The target is a DUF4065 domain-containing protein from Alphaproteobacteria.

Target sequence: MYDVRAVANFVLDVAEAHGRNVSNLHINKIVYFLHADFLVAFSRPLVTAKIEAWTYGPVFRELYREFREFGDASIVGRARYLDPETGRKKNAEWHFTCEEEEFLRELVRKYVSMTPGALVAQSHIEGGPWDRTWNHETKTNASMKISDEAIKSWYERTVKH

Starting minibinder sequence: DILDLMRRTYRYVRDSDFDGKKFKPKPIRLVYDEDDDDYYILFESDGEYYAIRLSWDDDDDDYDIYLSRGDKEIRIELR

Co-folded model of the target and the binder:
């Protein structure tokens, strides 16, 4: 599994290479759909970070906090993590395998070309992972956490959509 | 109680193996990130640098625990 900040920096690298700007809302949805697609394709999670159901769709709280200073504006710069050698923050680096990078790069090109609103709408699909969590279909579960099981189960059934 | 959790977590990791080799961890330092309210245990093993991150989850009223090397990360569950 990968650090969500490293995956986000990969998204930013691809977006920049294609002259695209992304906001905090946009990148959270992109990483969510990358994680979902990766779960289906590789049968293992892309990121370790927890996913929460928020008003405007799935969010990685850690990633949202990282880019909070930009509000609704385009992100400038990169996510950072603690360097265990120095004890100081540095830009998170990504090191995907060749197969993983090829898979993710093609998807990032697709998702950065979609509007944030289109991605939000797709994440809200009736009966989907966000929808079931947000509407609390399980009365005994107060958690707004979206599980990898729910994501994989849904997108496996709907892969041809 | 955070110090006790950090000690238990370090002991758990010390007795683990990673990538098929046993750890020989040499602690470097403890770090507190007040912006994110994260605690770190930094260590070195066989020339590689690792971080244990304890991150408070408001919704669960509990710490999430991660072990990382570079961009690779796993979640740890203690008993």

Every structure and outcome here is computed, and no affinity has been measured.

## Step 1: Longer side chains

What does D33E/A51N/Y66W do to the starting design? Computed binding falls sharply, and the variant cannot be placed reliably. The binder's Asp33 forms a salt bridge with target Lys89, while its Ala51 and Tyr66 only graze the target. All three side chains grow, so crowding is plausible, but there are no dependable new contacts to check.

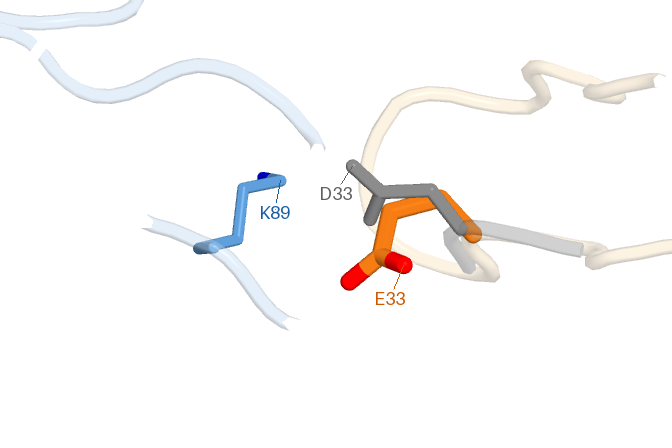
D33E near target Lys89, with the variant laid onto the earlier pose; the old side chain is gray, the new one orange and target residues blue. In every panel, a dashed line is a polar contact in that particular model; the text goes by what most predictions agree on, which may be fewer bonds.

## Step 2: An acid for a leucine

How does R29F/L42E/E73D fare? It comes out far behind in the prediction, with no trustworthy pose. The binder's Leu42 rests against target Leu82 and Pro84, a nonpolar patch where burying a glutamate would probably be costly. The other substitutions may also matter, since binder Arg29 and Glu73 hydrogen-bond to the target's Thr86 backbone and Thr48, respectively.

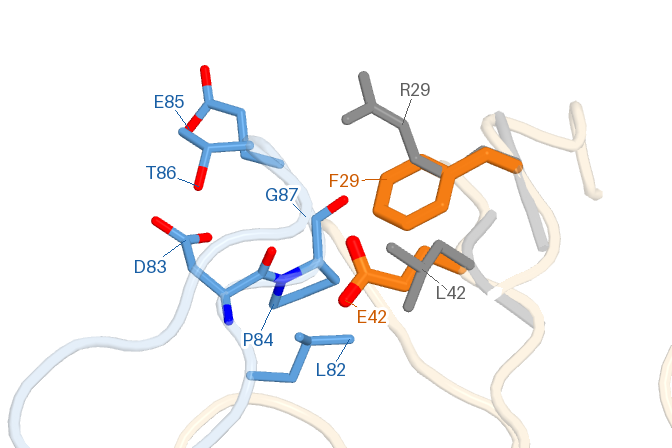
L42E and R29F laid onto the earlier pose, beside target Leu82 through Gly87.

## Step 3: Charge at position 75

Where does Y50E/G70R/R75E take the design? Computed binding goes down a long way. The binder's Arg75 hydrogen-bonds to the target's Thr48 backbone and lies along Lys50, whereas Glu75 only brushes that lysine, despite their opposite charges. Binder Asp57 also loses its bridge to target Lys145. Positions 50 and 70 make little contact before or after, so any harm from them may be indirect.

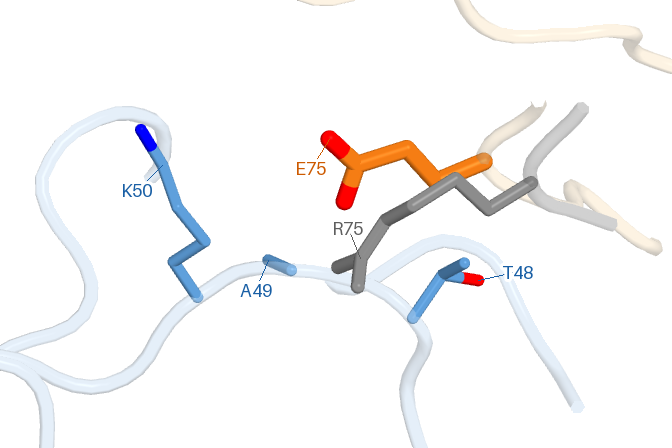
R75E with target Thr48, Ala49 and Lys50.

## Step 4: Swapping salt-bridge partners

What about R53E/K72Y? The pair comes out behind in the prediction. The binder's Arg53 bridges to target Glu62 while sitting near the like-charged Arg5; Glu53 pairs with Arg5 instead. Meanwhile, binder Lys72 lies against target Tyr2, and its replacement only skims Met1. Binder Asp71 loses its packing with target Tyr2 and Trp94 too, so the new electrostatics may not repay the lost contact.

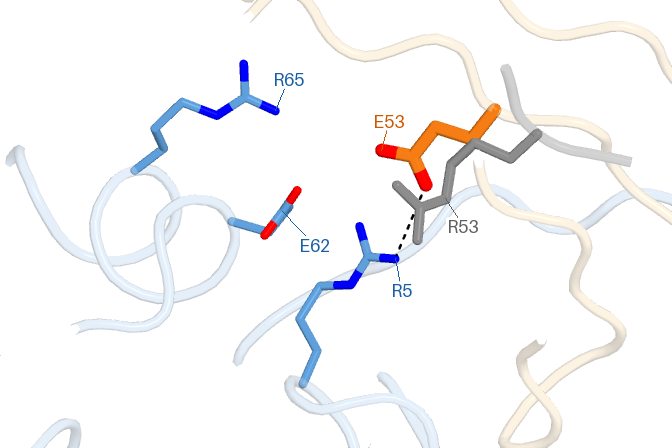
R53E among target Arg5, Glu62 and Arg65.

## Step 5: Conservative substitutions

How much does R29K/Y40F/Y66F matter? Computed binding goes down. The binder's Lys29 lacks the hydrogen bond that arginine makes to the target's Thr86 backbone. Yet binder Phe40 still meets target Leu82, and Phe66 gains packing against target Glu62. The lost bond is one candidate cause, and the missing tyrosine hydroxyls are another.

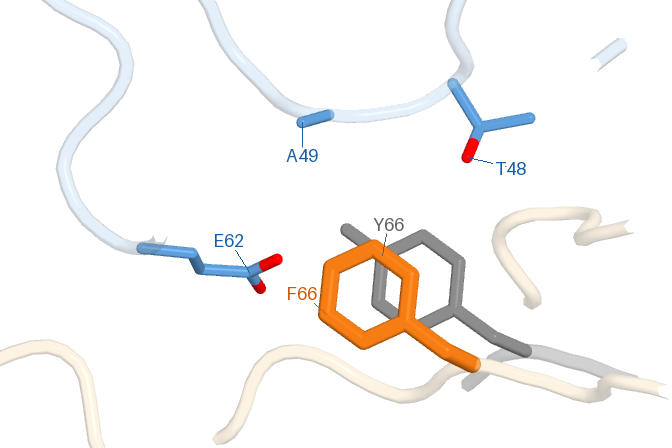
Y66F beside target Thr48, Ala49 and Glu62.

## Step 6: Threonine for a ring

What follows from I28K/Y40T/D58R? The variant lands far behind in the prediction, and its position on the target is uncertain. Binder residues 28 and 58 hardly meet the target in the parent sequence, but Tyr40 covers target Leu82. A small threonine probably covers it less well, and the new Arg58 could be repelled by target Arg65.

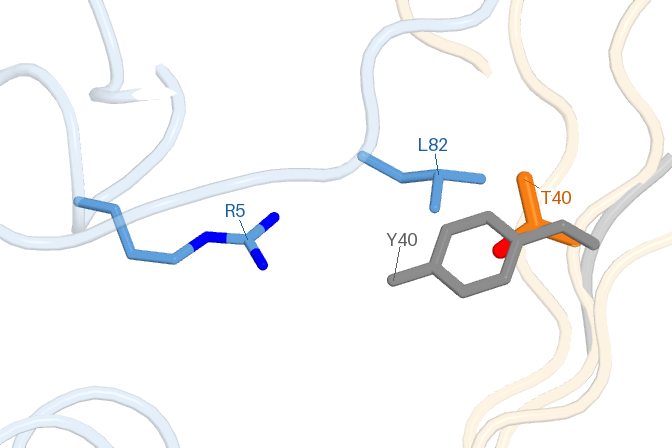
Y40T laid onto the earlier pose, with target Arg5 and Leu82.

## Step 7: Tyrosine in an acidic loop

What is the effect of D36Y/D61G/R79Q? Computed binding goes up, and this variant becomes the parent sequence. The binder's Asp36 bridges to target Lys89 but sits near the like-charged Glu66. Tyr36 trades that arrangement for a hydrogen bond to Glu66 and packing against target Arg65, which also gains a bridge from binder Asp38. Relief of repulsion may help, although the substitutions at 61 and 79, which make no lasting target contact, could contribute through the fold.

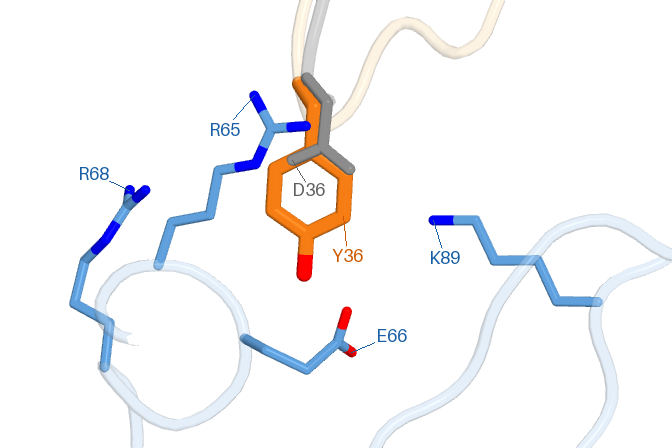
D36Y with target Arg65, Glu66, Arg68 and Lys89.

## Step 8: Charges along the third strand

How does the new parent sequence take R53Y/D57K/D58Q? Computed binding drops steeply, and the binder shifts on the target. Its Tyr53 gives up the bridge to target Glu62. Its Asp57 pairs with target Lys50 and Lys145, whereas Lys57 and Gln58 find no stable partners. Facing those lysines with another positive charge is a likely contributor.

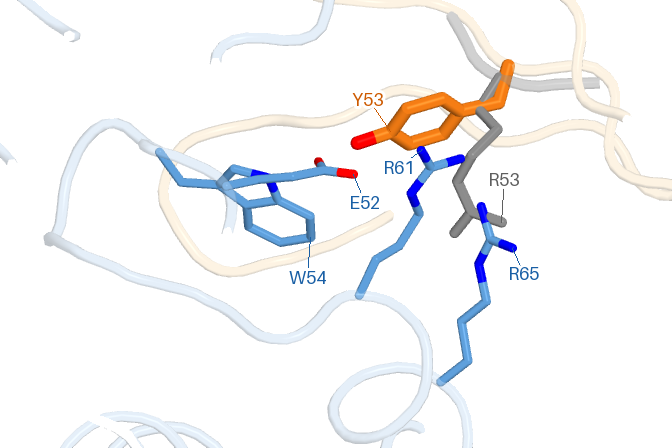
R53Y, with the old binder laid onto the new pose, near target Glu52, Trp54, Arg61 and Arg65.

## Step 9: Phenylalanine, asparagine and proline

What comes of Y36F/D38N/Y49P? Computed binding stays about level, and the parent sequence is kept. The binder's Phe36 cannot make tyrosine's hydrogen bond to target Glu66, but lies against both Arg65 and Glu66. Binder Asn38 exchanges the Arg65 bridge for a hydrogen bond to target Glu62, and Pro49 preserves contact with target Pro84 and Glu85. Gains and losses appear to balance.

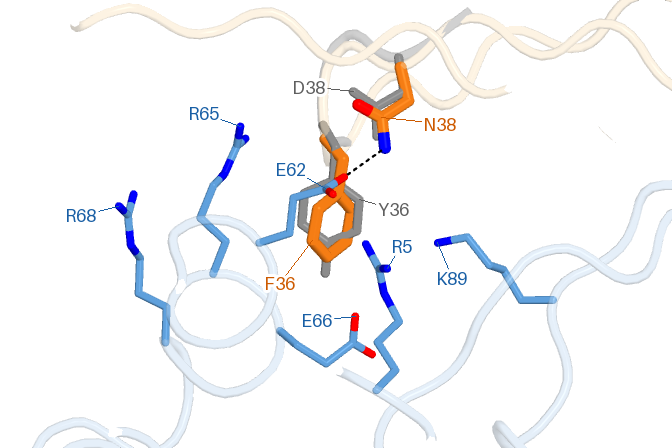
Y36F and D38N with target Arg5, Glu62, Arg65, Glu66, Arg68 and Lys89.

## Step 10: Glutamates at 49 and 75

Which way does R29Q/Y49E/R75E move the design? It comes out behind in the prediction. This time the binder's Glu75 does bridge to target Lys50, but binder Asp57, Asp60 and Asp64 all lose contacts with that lysine, suggesting competition among acids. Binder Gln29 also lacks the bond to target Thr86, while Glu49 keeps tyrosine's contacts with target Pro84 and Glu85.

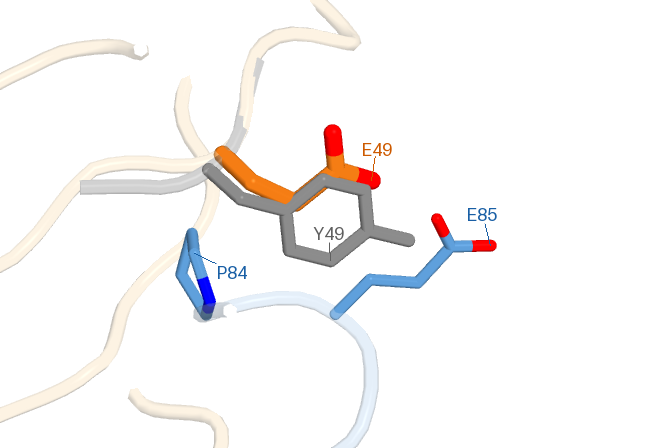
Y49E beside target Pro84 and Glu85.

## Step 11: A larger 42, a smaller 66

And R29Q/L42Y/Y66A? Computed binding goes down heavily. The binder's Tyr42 keeps leucine's packing and adds a hydrogen bond to the target's Leu82 backbone. However, binder Gln29 again misses target Thr86, and Ala66 gives up both packing against target Thr48 and a hydrogen bond to Glu62. These losses may outweigh the added bond.

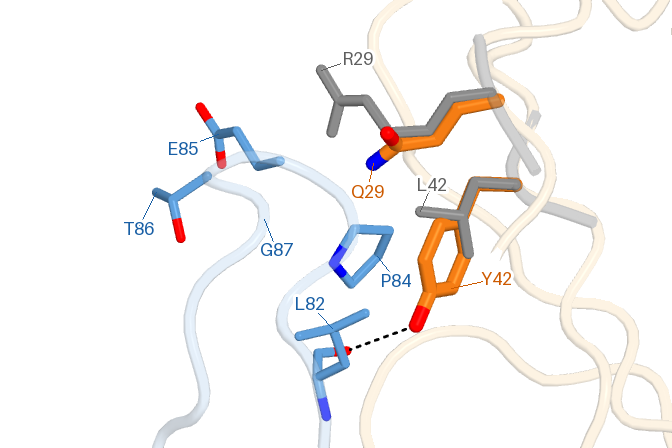
L42Y and R29Q with target Leu82 and Pro84 through Gly87.

## Step 12: Neutral side chains

What happens with D59Q/D64W/K72M? The prediction is essentially unchanged, so the parent sequence stays. The binder's Gln59 exchanges a bridge to target Lys145 for a hydrogen bond to Lys50. Binder Trp64 keeps the packing against Lys50 without the salt bridge, and Met72 still meets target Tyr2. Packing and neutral hydrogen bonds can apparently replace some of the charge pairing.

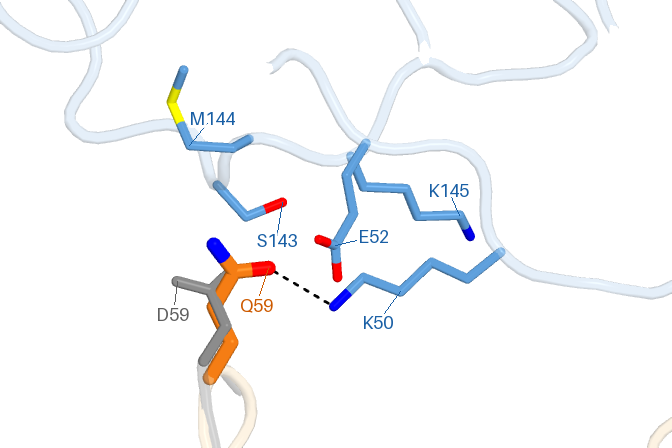
D59Q with target Lys50, Glu52, Ser143, Met144 and Lys145.

## Step 13: Serine at position 71

How does Y39H/L54F/D71S compare? It comes out ahead in the prediction and is carried forward. The binder's Ser71 keeps the backbone hydrogen bond with target Asp3 but sheds aspartate's contacts with Tyr2, Trp94 and His95, while binder Glu73 gains packing against Asp3. Positions 39 and 54 stay off the interface. The contacts do not readily explain the gain; removing a partly buried charge or improving the fold might.

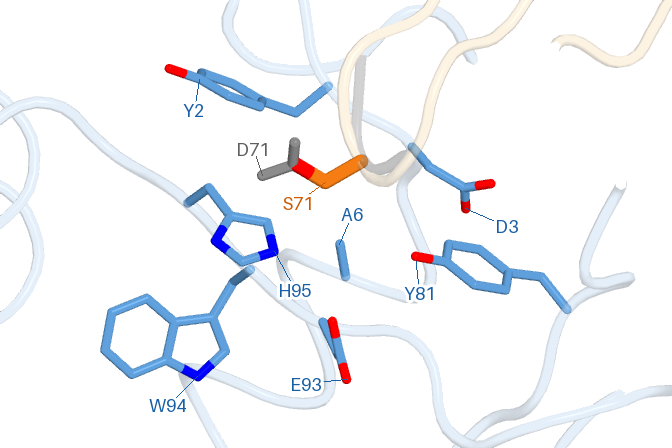
D71S with target Tyr2, Asp3, Ala6, Tyr81, Glu93, Trp94 and His95.

## Step 14: Reversions and an amide

What does Y36D/E73Q/Q79R change? Computed binding holds roughly steady, and the parent sequence remains. The binder's Asp36 regains the bridge to target Lys89 and the repulsion from Glu66, while Arg79 makes no lasting contact. Binder Gln73 turns a like-charge encounter with target Asp3 into a hydrogen bond. That could offset the reversions, or they may simply cost little.

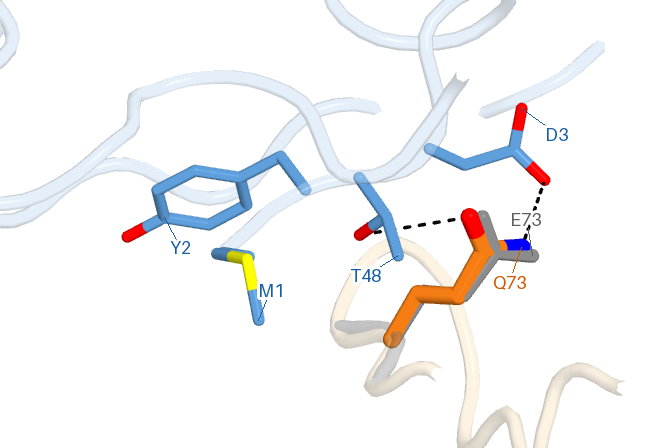
E73Q with target Met1, Tyr2, Asp3 and Thr48.

## Step 15: Tyrosine hydroxyls

What does Y40F/Y66F do with the binder's Arg29 left alone? Computed binding goes down. Binder Phe40 retains contact with target Leu82, but Phe66 keeps only Thr48, losing its packing and hydrogen bond with target Glu62. Only hydroxyls are removed, so at least one appears useful. The contacts point toward Tyr66, though neither substitution is tested alone.

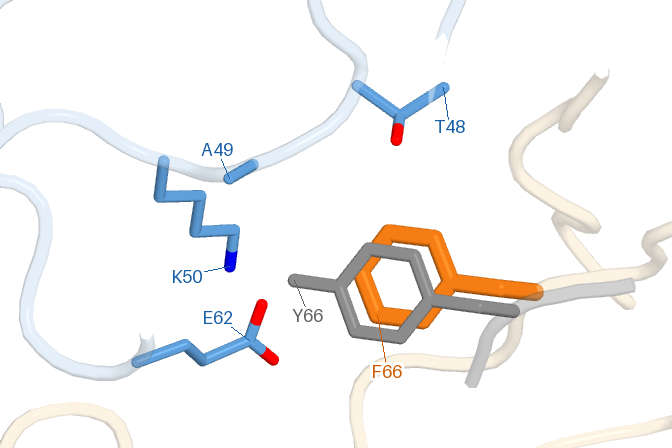
Y66F with target Thr48, Ala49, Lys50 and Glu62.

## Step 16: Shorter side chains

Where does L42A/E73D/R75T end up? It falls behind the parent sequence in the prediction. The binder's Ala42 meets target Pro84 but no longer reaches Leu82. Binder Asp73 loses the backbone pairing with target Met1, and Thr75 loses both the Thr48 backbone bond and contact with Lys50. Binder Arg29 gains contacts around target Pro84 to Gly87, apparently too little to compensate.

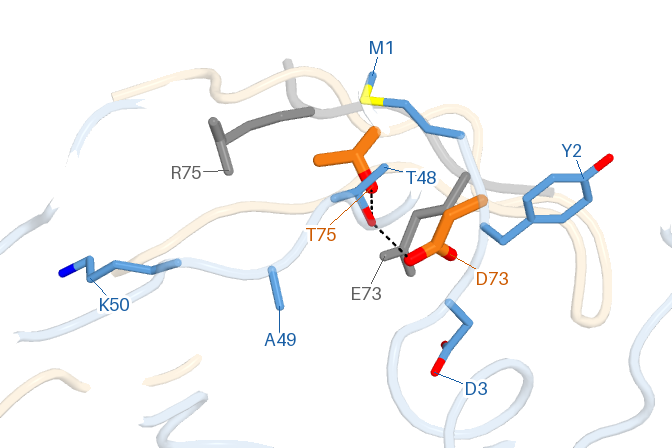
E73D and R75T with target Met1 through Asp3 and Thr48 through Lys50.

## Step 17: Position 35

What does F23L/D35E bring? Computed binding rises, and both substitutions join the parent sequence. The binder's Asp35 only grazes target Lys89, whereas Glu35, longer by a methylene, forms a salt bridge with it. Extra reach is a natural explanation, though binder Leu23, which stays off the interface, could help indirectly.

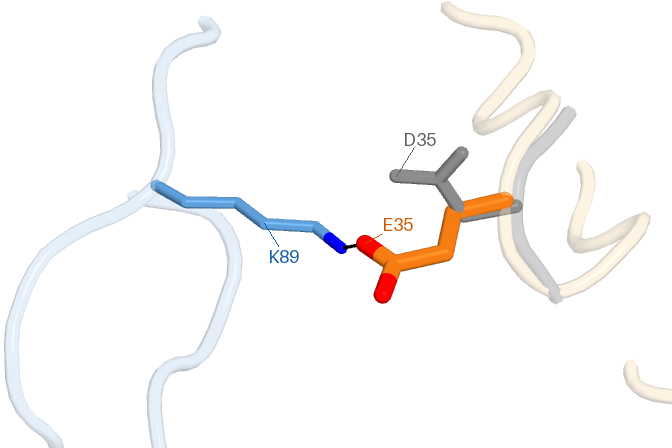
D35E beside target Lys89.

## Step 18: Redistributing acids

How does E35L/Y49E/D64N turn out? The variant comes out behind in the prediction. The binder's Leu35 abandons target Lys89, and its Glu49 puts a negative charge beside target Glu85. Binder Asn64 escapes repulsion from target Glu62 but holds Lys50 with a hydrogen bond in place of a salt bridge. The lost Lys89 bridge and new repulsion are the likelier causes, since position 64 tolerates a neutral residue in step 12.

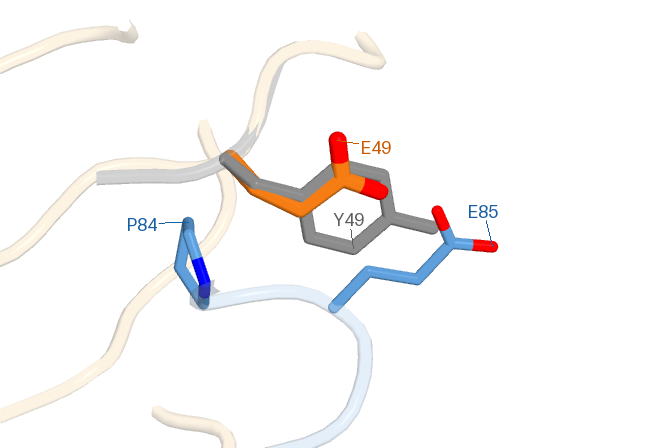
Y49E with target Pro84 and Glu85.

## Step 19: Positions 33, 51 and 60

What is the result of D33E/A51T/D60N? Computed binding falls a long way, leaving no dependable pose. The binder's Asn60 lacks the charge with which Asp60 bridges to target Lys50 and Lys145. As in step 1, binder Asp33 is lengthened and Ala51 enlarged, which hints that one or both have little room.

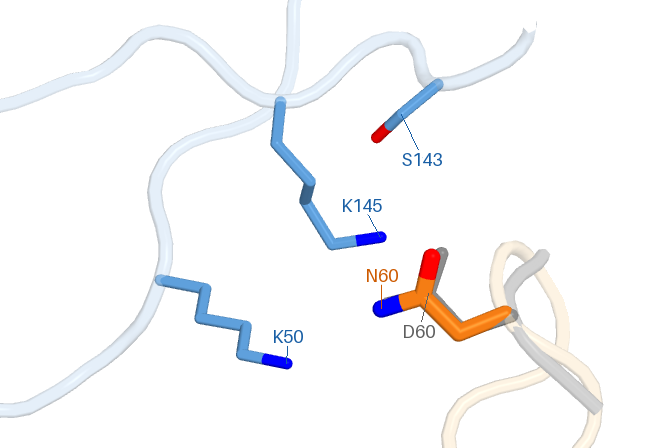
D60N laid onto the earlier pose, with target Lys50, Ser143 and Lys145.

## What the predictions favor

The best design combines the substitutions of steps 7, 13 and 17. It comes out far ahead of the start in the prediction, with a confidently modelled interface.

Final sequence: DILDLMRRTYRYVRDSDFDGKKLKPKPIRLVYDEEYDDHYILFESDGEYYAIRFSWDDDDGDYDIYLSRGSKEIRIELQ

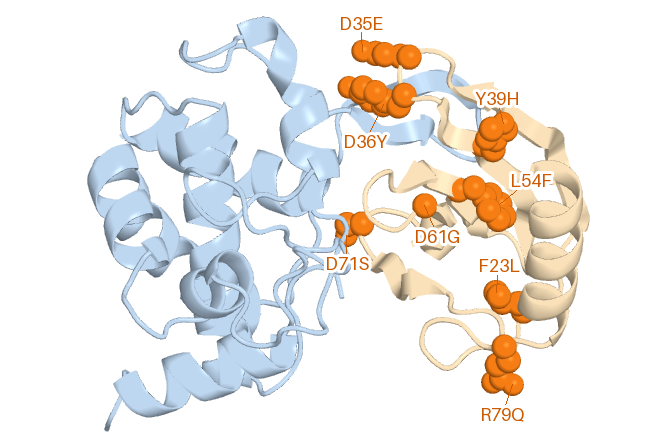
The final complex, with the target pale blue, the binder pale orange and side chains that differ from the start as orange spheres.

Because the substitutions come in groups, the preferences at single positions are inferences. The predictions favor covering target Leu82 and Pro84 with nonpolar or aromatic side chains, here binder Val31, Tyr40 and Leu42. Tyrosine or proline suits binder position 49. Aromatic rings also fit at binder 36, against target Arg65 and Glu66, and at 66, where tyrosine spans target Thr48 and Glu62.

The target's basic residues call for well-placed acids: binder Asp33 and Glu35 for Lys89, Asp38 for Arg65, and Asp57, Asp59, Asp60 and Asp64 around Lys50 and Lys145, although 38, 59 and 64 tolerate neutral replacements. Arginine is favored at binder 53, for target Glu62, and at 75, for the target's Thr48 backbone. It is worth keeping at 29 too, though it has no steady contact in the final model. Binder Ser71 and a glutamate or glutamine at 73 pair with the backbone of target Asp3 and Met1, with a long side chain at 72 against Tyr2.

The predictions argue against acids at binder 42, 49 and 75, a positive charge at 57, shrinking 40, 42, 66 or 73, removing both hydroxyls at 40 and 66, and enlarging 33 and 51 together.